The surface covered by this binder runs across a helix, several strands and the neighbouring loops of a bacterial DUF4258 domain-containing protein, and it mixes charged side chains with nonpolar ones. The binder is a nanobody (VHH), and both chains are numbered sequentially. All structures here are computed, and every effect on binding is a judgement drawn from a prediction model's scoring of the interface, not a measurement.

Target sequence: MLEPPGLRFIRAHVRAKRYRLTTHATTVRLERSITIPALERALLTGEIIERYPHDRPYPSCLVFGWLASGDPLHVVCSRGNIEPALRIVTLYEPEDALWGSDYKTRKVRK

Starting nanobody: EVQLVESGGGLVQPGGSLRLSCTTSTSYFSIYFMGWYRQAPGKQRELVASILDDGDTDYADSMKGRFTISRDNARNTVFLEMNNLTTEDTAVYYCNALFLHRGDTKGDYWGQGTQVTVSS

This is the structural model for those sequences.
Amino acid sequence: MLEPPGLRFIRAHVRAKRYRLTTHATTVRLERSITIPALERALLTGEIIERYPHDRPYPSCLVFGWLASGDPLHVVCSRGNIEPALRIVTLYEPEDALWGSDYKTRKVRK
Amino acid sequence: EVQLVESGGGLVQPGGSLRLSCTTSTSYFSIYFMGWYRQAPGKQRELVASILDDGDTDYADSMKGRFTISRDNARNTVFLEMNNLTTEDTAVYYCNALFLHRGDTKGDYWGQGTQVTVSS
């Protein structure tokens, strides 16, 4: 079975432009005025903070990175069987209601 | 509250065809994945076909060429066209949808299942 994408896999595919955004991820990116270079920078300099080996249809992970504005960005990346194997599933700025001040730790829902 | 409403199951003779459909009750969330699974008595639930929000499809090997999945994003509906049915296709068919919310992939929803019976 496939494993979630690791940082080396993600960065290699981003540098090579061998990745694809889902329709959802494209919509969110445009709504938030996040440029492709900004997304790529966050992925190239970010870190994996969660892994989802049982995600369907493909295993995925959560990358935390920074926008040039200093705002945090979370990007969900998956590794699948269909080229390009790296897919950007969704992205968002982590909400304080759901994430701690480090943007890496989930808050317990009250 | 998200509900998936399945229809189109029933009794059909070998060699026959059925078209299953599944409609979600909400349009507030992006639907990333829609798919059909099936479970025959005494067997594990298995993927039949799936379709992503960009139109990318996947089929179990035994269904290729006989089954076609499609989706109507405007109506949040997925279809499964099943042709050349055999008794081995007898199962309960389940619709599954994964909804993307702003911070996660939570929103994994299943329909109640629809029975497909292929019998001569």

In the starting model, CDR1 lies against the target's Thr22, His24, Pro57 and Val89. CDR2 offers two aspartates to the target's Arg20 and Arg87, while the nanobody's Tyr37, Asn96, Leu98 and Asp108 gather around the target's Arg56. Every substitution is in the nanobody, and each mutant is compared with the parent, the best design up to that point.

The first mutant changes tyrosine 32 to methionine, leucine 98 to glutamate and leucine 100 to serine, and is predicted to be damaging. In the parent, Tyr32 touches the target's Thr22, Pro57 and Val89, Leu98 its Arg56, and Leu100 its His24 and Val89. The mutant has no reliable pose. Lost nonpolar packing is a plausible cause, though the three effects cannot be separated.

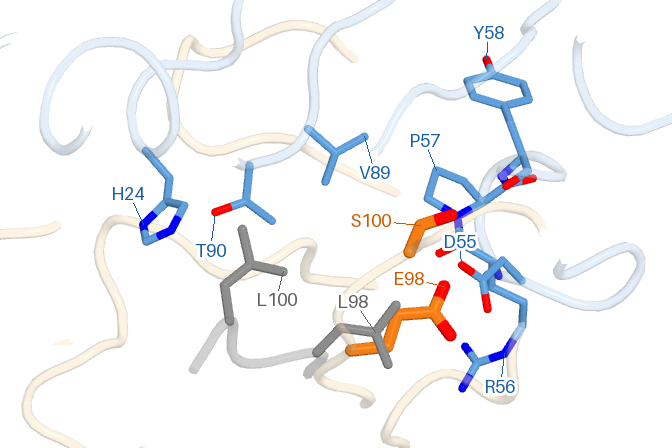
Leucine 100 to serine and leucine 98 to glutamate, laid onto the parent's pose near the target's His24, Arg56 and Val89, with old side chains gray, new ones orange and target residues blue. These views use one predicted model apiece and draw its polar contacts as dashes; the description keeps to bonds found in a majority of the models.

Changing phenylalanine 33 to aspartate, in CDR1, gives a mutant that is inferior by the score. The parent's ring rests on the target's Pro57, and without it the complex cannot be modelled with confidence. Aromatic rings stack well on proline, and a small carboxylate is probably a poor replacement.

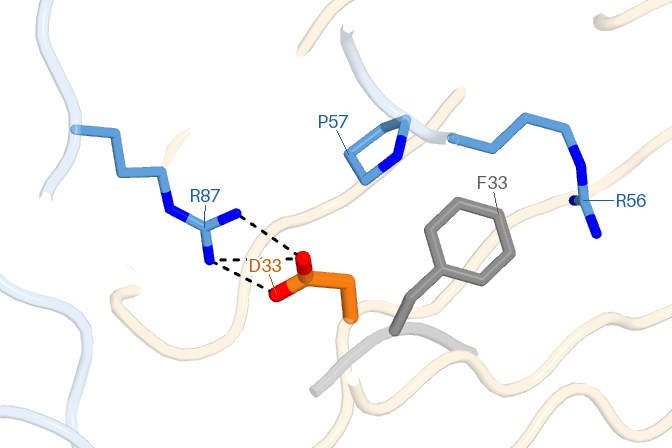
Phenylalanine 33 to aspartate, with the target's Arg56, Pro57 and Arg87.

In CDR2, aspartate 53 to serine with aspartate 56 to asparagine is predicted to be damaging. The parent's Asp53 touches the target's Thr23, and its Asp56 forms salt bridges with the target's Arg20 and Arg87. Two negative charges disappear together and the pose becomes uncertain, so neither substitution can be singled out.

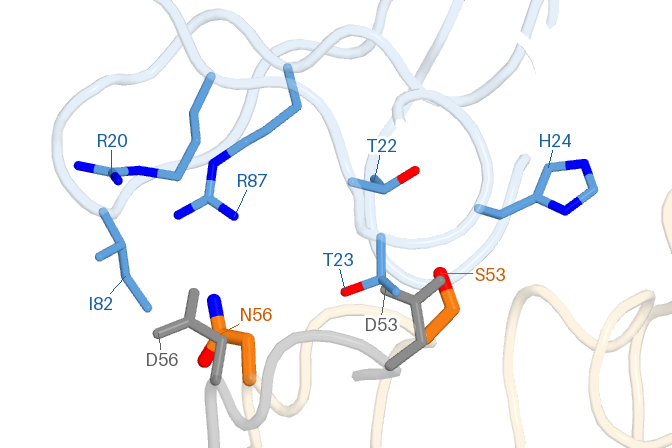
Aspartate 53 to serine and aspartate 56 to asparagine, with the target's Arg20, Thr23 and Arg87.

The mutant combining tyrosine 32 to lysine and leucine 100 to isoleucine scores as inferior, with no dependable pose. Both original side chains touch the target's Val89. Lysine brings a charge to this partly nonpolar patch, and isoleucine branches closer to the backbone than leucine does; either could spoil the fit.

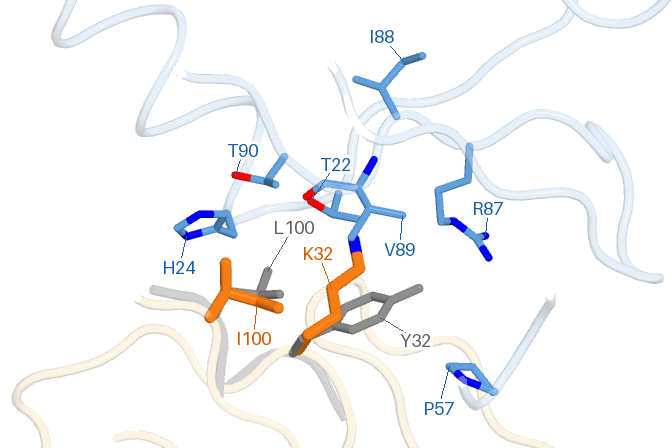
Tyrosine 32 to lysine and leucine 100 to isoleucine, laid onto the parent's pose by the target's Thr22, His24, Pro57 and Val89.

In CDR3, glycine 103 to arginine with threonine 105 to serine is predicted to be tolerated, scoring about level with the parent. The glycine only grazes the target's Tyr92. The arginine reaches the target's Tyr52, Leu62 and Val76, pairs with its Asp55 and makes a backbone hydrogen bond with its Arg106. The nanobody's Arg102 also meets the target's Tyr92, while position 105 has no lasting contact in either form. The added contacts bring no evident gain, and the parent is kept.

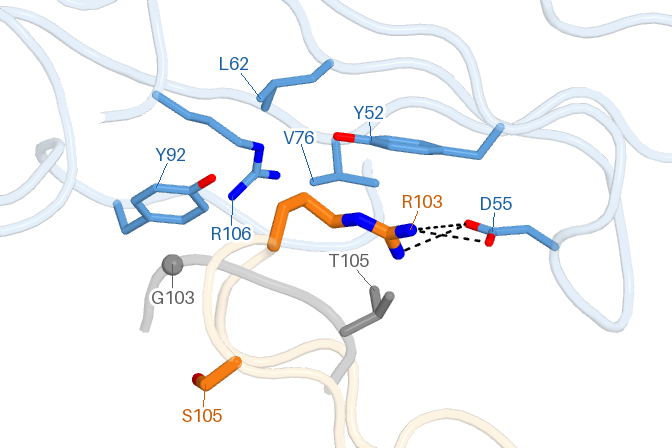
Glycine 103 to arginine and threonine 105 to serine, with the parent laid onto the new pose by the target's Tyr52, Asp55, Val76 and Arg106.

Aspartate 56 to valine, on its own, is predicted to be strongly advantageous. The aspartate's salt bridges to the target's Arg20 and Arg87 give way to valine packing against the target's Ile82, and the nanobody's Asp53 gains a hydrogen bond to the target's Thr23. With the nanobody's Asp54 already serving both arginines, a compact nonpolar contact may be worth more than a second charge. This mutant becomes the parent.

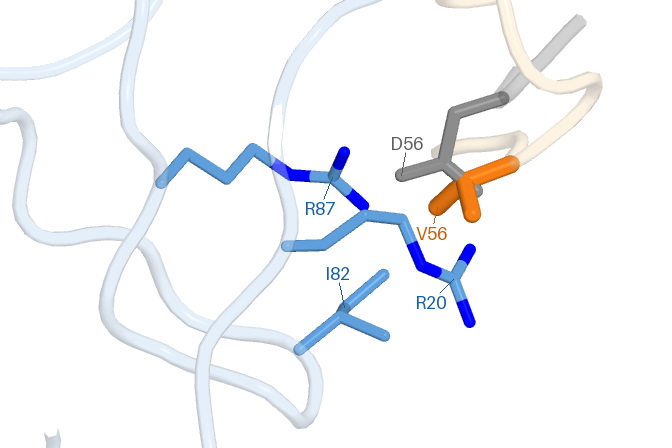
Aspartate 56 to valine, with the target's Arg20, Ile82 and Arg87.

Leucine 52 to aspartate together with aspartate 108 to phenylalanine is far inferior by the score. The parent's Leu52 lies against the target's Arg87, and its Asp108 forms a salt bridge with the target's Arg56. No credible pose remains. Either loss may matter, and a new carboxylate near an arginine does not rescue the pair.

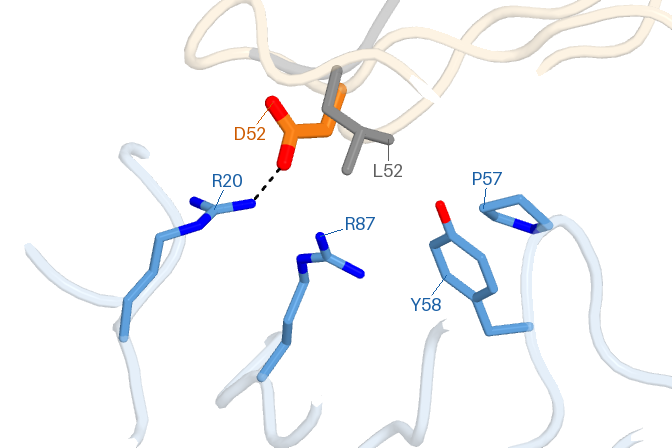
Leucine 52 to aspartate, with the target's Arg20, Pro57, Tyr58 and Arg87.

Valine 56 to aspartate with aspartate 58 to asparagine is predicted to be damaging. The restored aspartate bonds to the target's Tyr58 and Arg87 but gives up the packing on its Ile82, and position 58 loses a faint contact with the same tyrosine. The nanobody's Leu52 shifts from the target's Arg87 to Pro57, and hydrogen bonds to the target's Thr23 and Arg56 backbone are lost. This agrees with a preference for valine, although the asparagine may contribute.

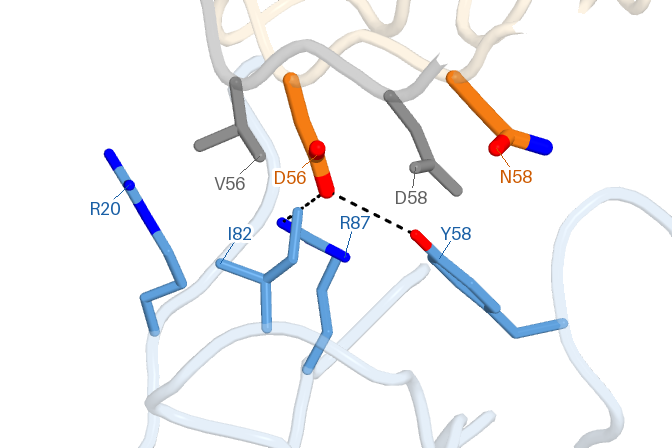
Valine 56 to aspartate and aspartate 58 to asparagine, with the target's Tyr58, Ile82 and Arg87.

Valine 56 to tyrosine yields a far inferior score. Where valine sits against the target's Ile82, tyrosine leaves the complex without a trustworthy pose. The site seems to suit a small nonpolar group, and the ring may simply be too large.

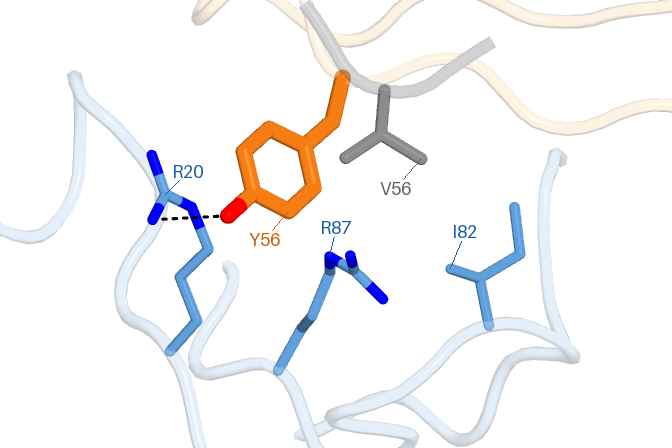
Valine 56 to tyrosine, with the target's Arg20, Ile82 and Arg87.

Phenylalanine 29 to serine in CDR1 and aspartate 104 to proline in CDR3 together score as far superior. Serine only brushes the target's Thr23, on which phenylalanine packs, and the nanobody's Asp53 also loses packing there. Proline exchanges a salt bridge with the target's Arg106 for contact with its Tyr92. Proline suits an aromatic partner and may stiffen the loop, but the credit cannot be divided. Both substitutions pass into the new parent.

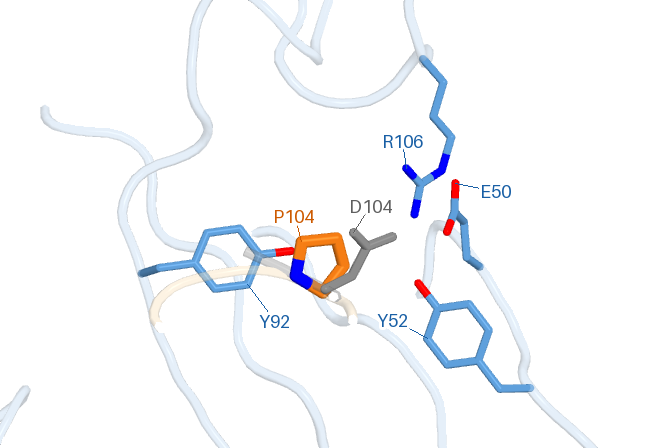
Aspartate 104 to proline, with the target's Tyr52, Tyr92 and Arg106.

Proline 104 to tryptophan with lysine 106 to asparagine is predicted to be severely damaging. Tryptophan keeps the contact with the target's Tyr92 and adds its Tyr52 and Val76. Asparagine, however, loses the lysine's salt bridge to the target's Asp55 and its hydrogen bond to the target's Arg56 backbone. At the target's Thr22 the nanobody's Leu100 loses packing, while at Thr23 its Asp53 regains some. The missing lysine is a likely cause, though tryptophan's bulk may also count.

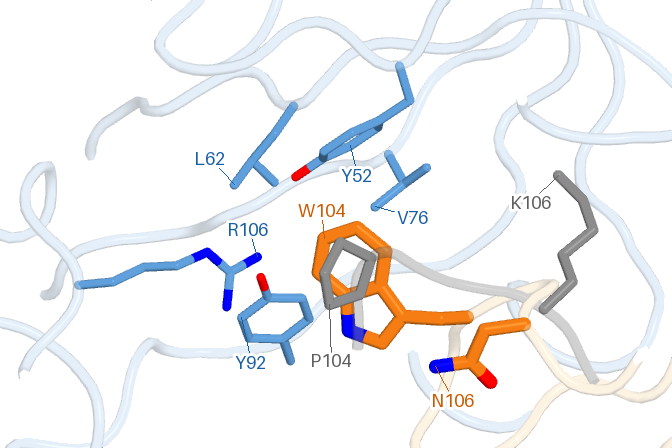
Proline 104 to tryptophan and lysine 106 to asparagine, with the parent laid onto the new pose by the target's Tyr52, Val76 and Tyr92.

Alone, proline 104 to phenylalanine is predicted to be tolerated, with no clear change. The ring settles on the target's Tyr52, Val76 and Thr90 in place of Tyr92. This position therefore seems to accept an aromatic group and not to depend on proline's rigidity, which adds to the suspicion about losing the nanobody's Lys106. The parent retains proline.

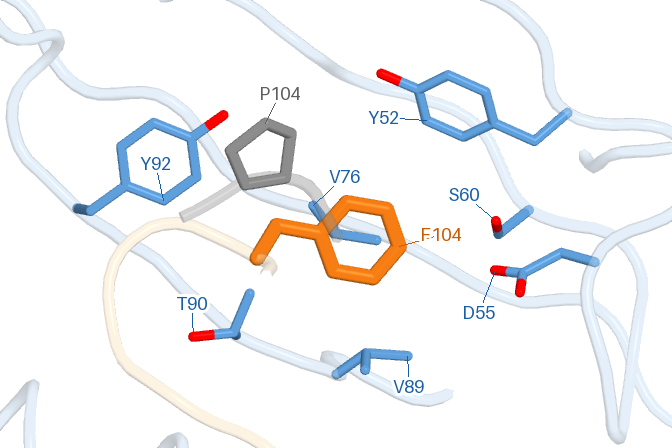
Proline 104 to phenylalanine, with the target's Tyr52, Val76, Thr90 and Tyr92.

Leucine 98 to isoleucine, in CDR3, leaves the score essentially unchanged. Both isomers lie against the target's Arg56, and isoleucine also touches its Pro57. Either shape apparently supplies enough nonpolar surface, and leucine stays.

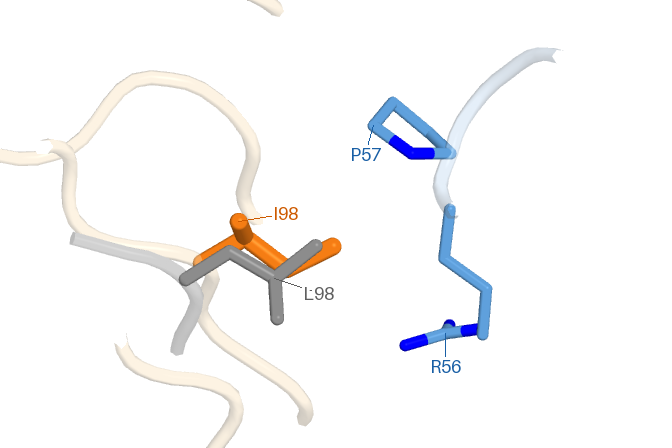
Leucine 98 to isoleucine, with the target's Arg56 and Pro57.

The mutant with aspartate 54 to threonine, aspartate 58 to phenylalanine and leucine 100 to isoleucine is far inferior by the score. In the parent, Asp54 bridges the target's Arg20 and Arg87, Asp58 touches its Ile82, and Leu100 covers its Thr22, His24 and Val89. The mutant cannot be placed reliably. Removing the carboxylate that serves both arginines may be costly, but isoleucine 100, now seen in two inferior mutants, is also suspect.

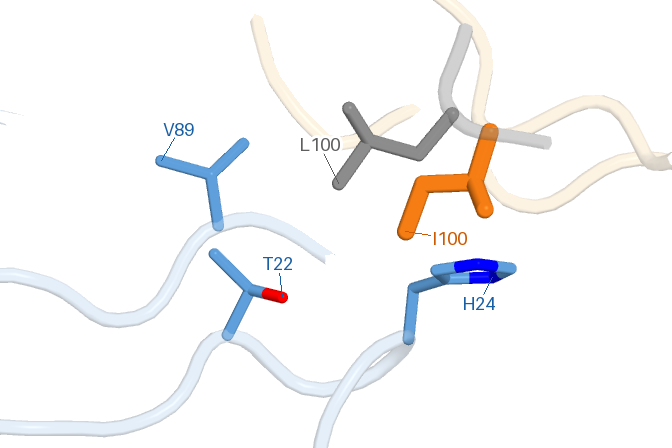
Leucine 100 to isoleucine, laid onto the parent's pose by the target's Thr22, His24 and Val89.

Combining aspartate 53 to leucine, histidine 101 to aspartate and arginine 102 to methionine is predicted to be highly damaging. The parent's Asp53 hydrogen-bonds to the side chain and backbone of the target's Thr23. Its His101 makes backbone hydrogen bonds with the target's His24 and Thr90, and its Arg102 lies on the target's Val28 and pairs with Glu31. The mutant's pose is unresolved. Leucine and methionine cannot supply those polar side-chain interactions, which may explain the decline.

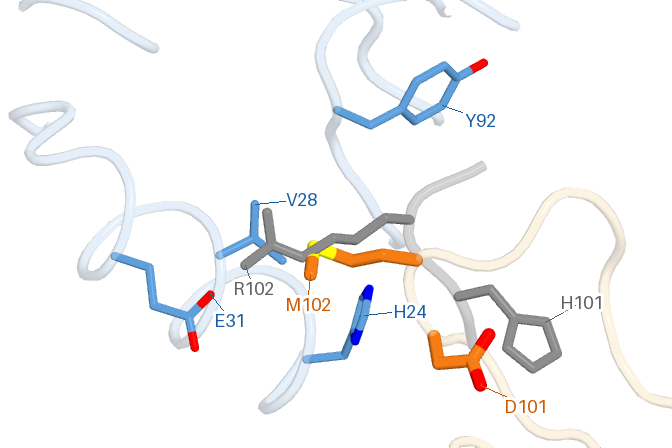
Arginine 102 to methionine and histidine 101 to aspartate, laid onto the parent's pose by the target's His24, Val28 and Glu31.

Isoleucine 31 to leucine, phenylalanine 33 to tyrosine and glycine 107 to aspartate are together predicted to be advantageous. Tyrosine preserves the ring contact with the target's Pro57, while positions 31 and 107 make no persistent target contact before or after. The nanobody's Arg102 gains packing on the target's Tyr92, and its Tyr32 loses the target's Val89. These small shifts do not clearly explain the gain. All three substitutions are kept.

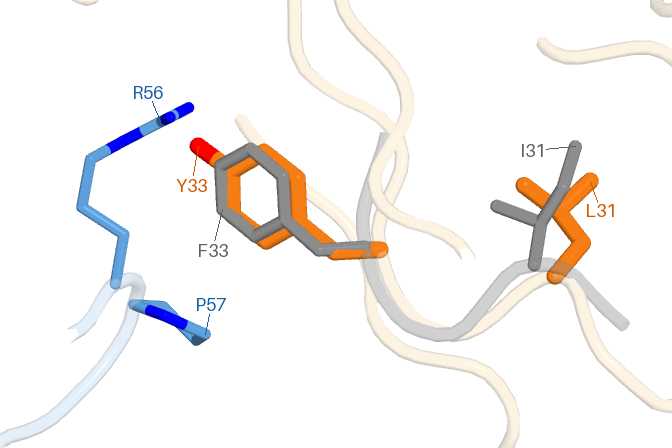
Phenylalanine 33 to tyrosine and isoleucine 31 to leucine, with the target's Arg56 and Pro57.

This mutant is the best design overall, far superior to the start by the score and with a confidently modelled interface. It differs from the start by Ser29, Leu31, Tyr33, Val56, Pro104 and Asp107.

Final nanobody: EVQLVESGGGLVQPGGSLRLSCTTSTSYSSLYYMGWYRQAPGKQRELVASILDDGVTDYADSMKGRFTISRDNARNTVFLEMNNLTTEDTAVYYCNALFLHRGPTKDDYWGQGTQVTVSS

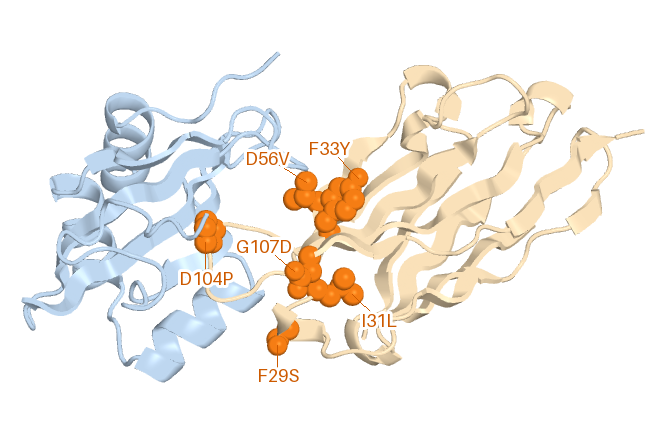
The final complex, with the target pale blue, the nanobody pale orange and the side chains that differ from the start as orange spheres.

The predictions favor a binder that matches the target's charges selectively and covers the nonpolar patches between them. Single substitutions give the clearest guidance: a compact nonpolar residue at nanobody position 56 against the target's Ile82, and an aromatic ring at 33 on its Pro57. Leucine or isoleucine serves at 98 beside the target's Arg56, and proline or phenylalanine at 104 near its Tyr52 and Tyr92.

Combined substitutions suggest, less firmly, keeping the nanobody's Tyr32 and Leu100 around the target's Thr22, and Leu52 against its Arg87. They also favor a polar network in which the nanobody's Asp53 meets the target's Thr23, Asp54 its Arg20 and Arg87, Arg102 its Glu31, Lys106 its Asp55, and Asp108 its Arg56. The predictions argue against aspartate at 33, aspartate or tyrosine at 56, and removing several of these partners at once. Extra contacts or salt bridges alone do not ensure a better predicted interface.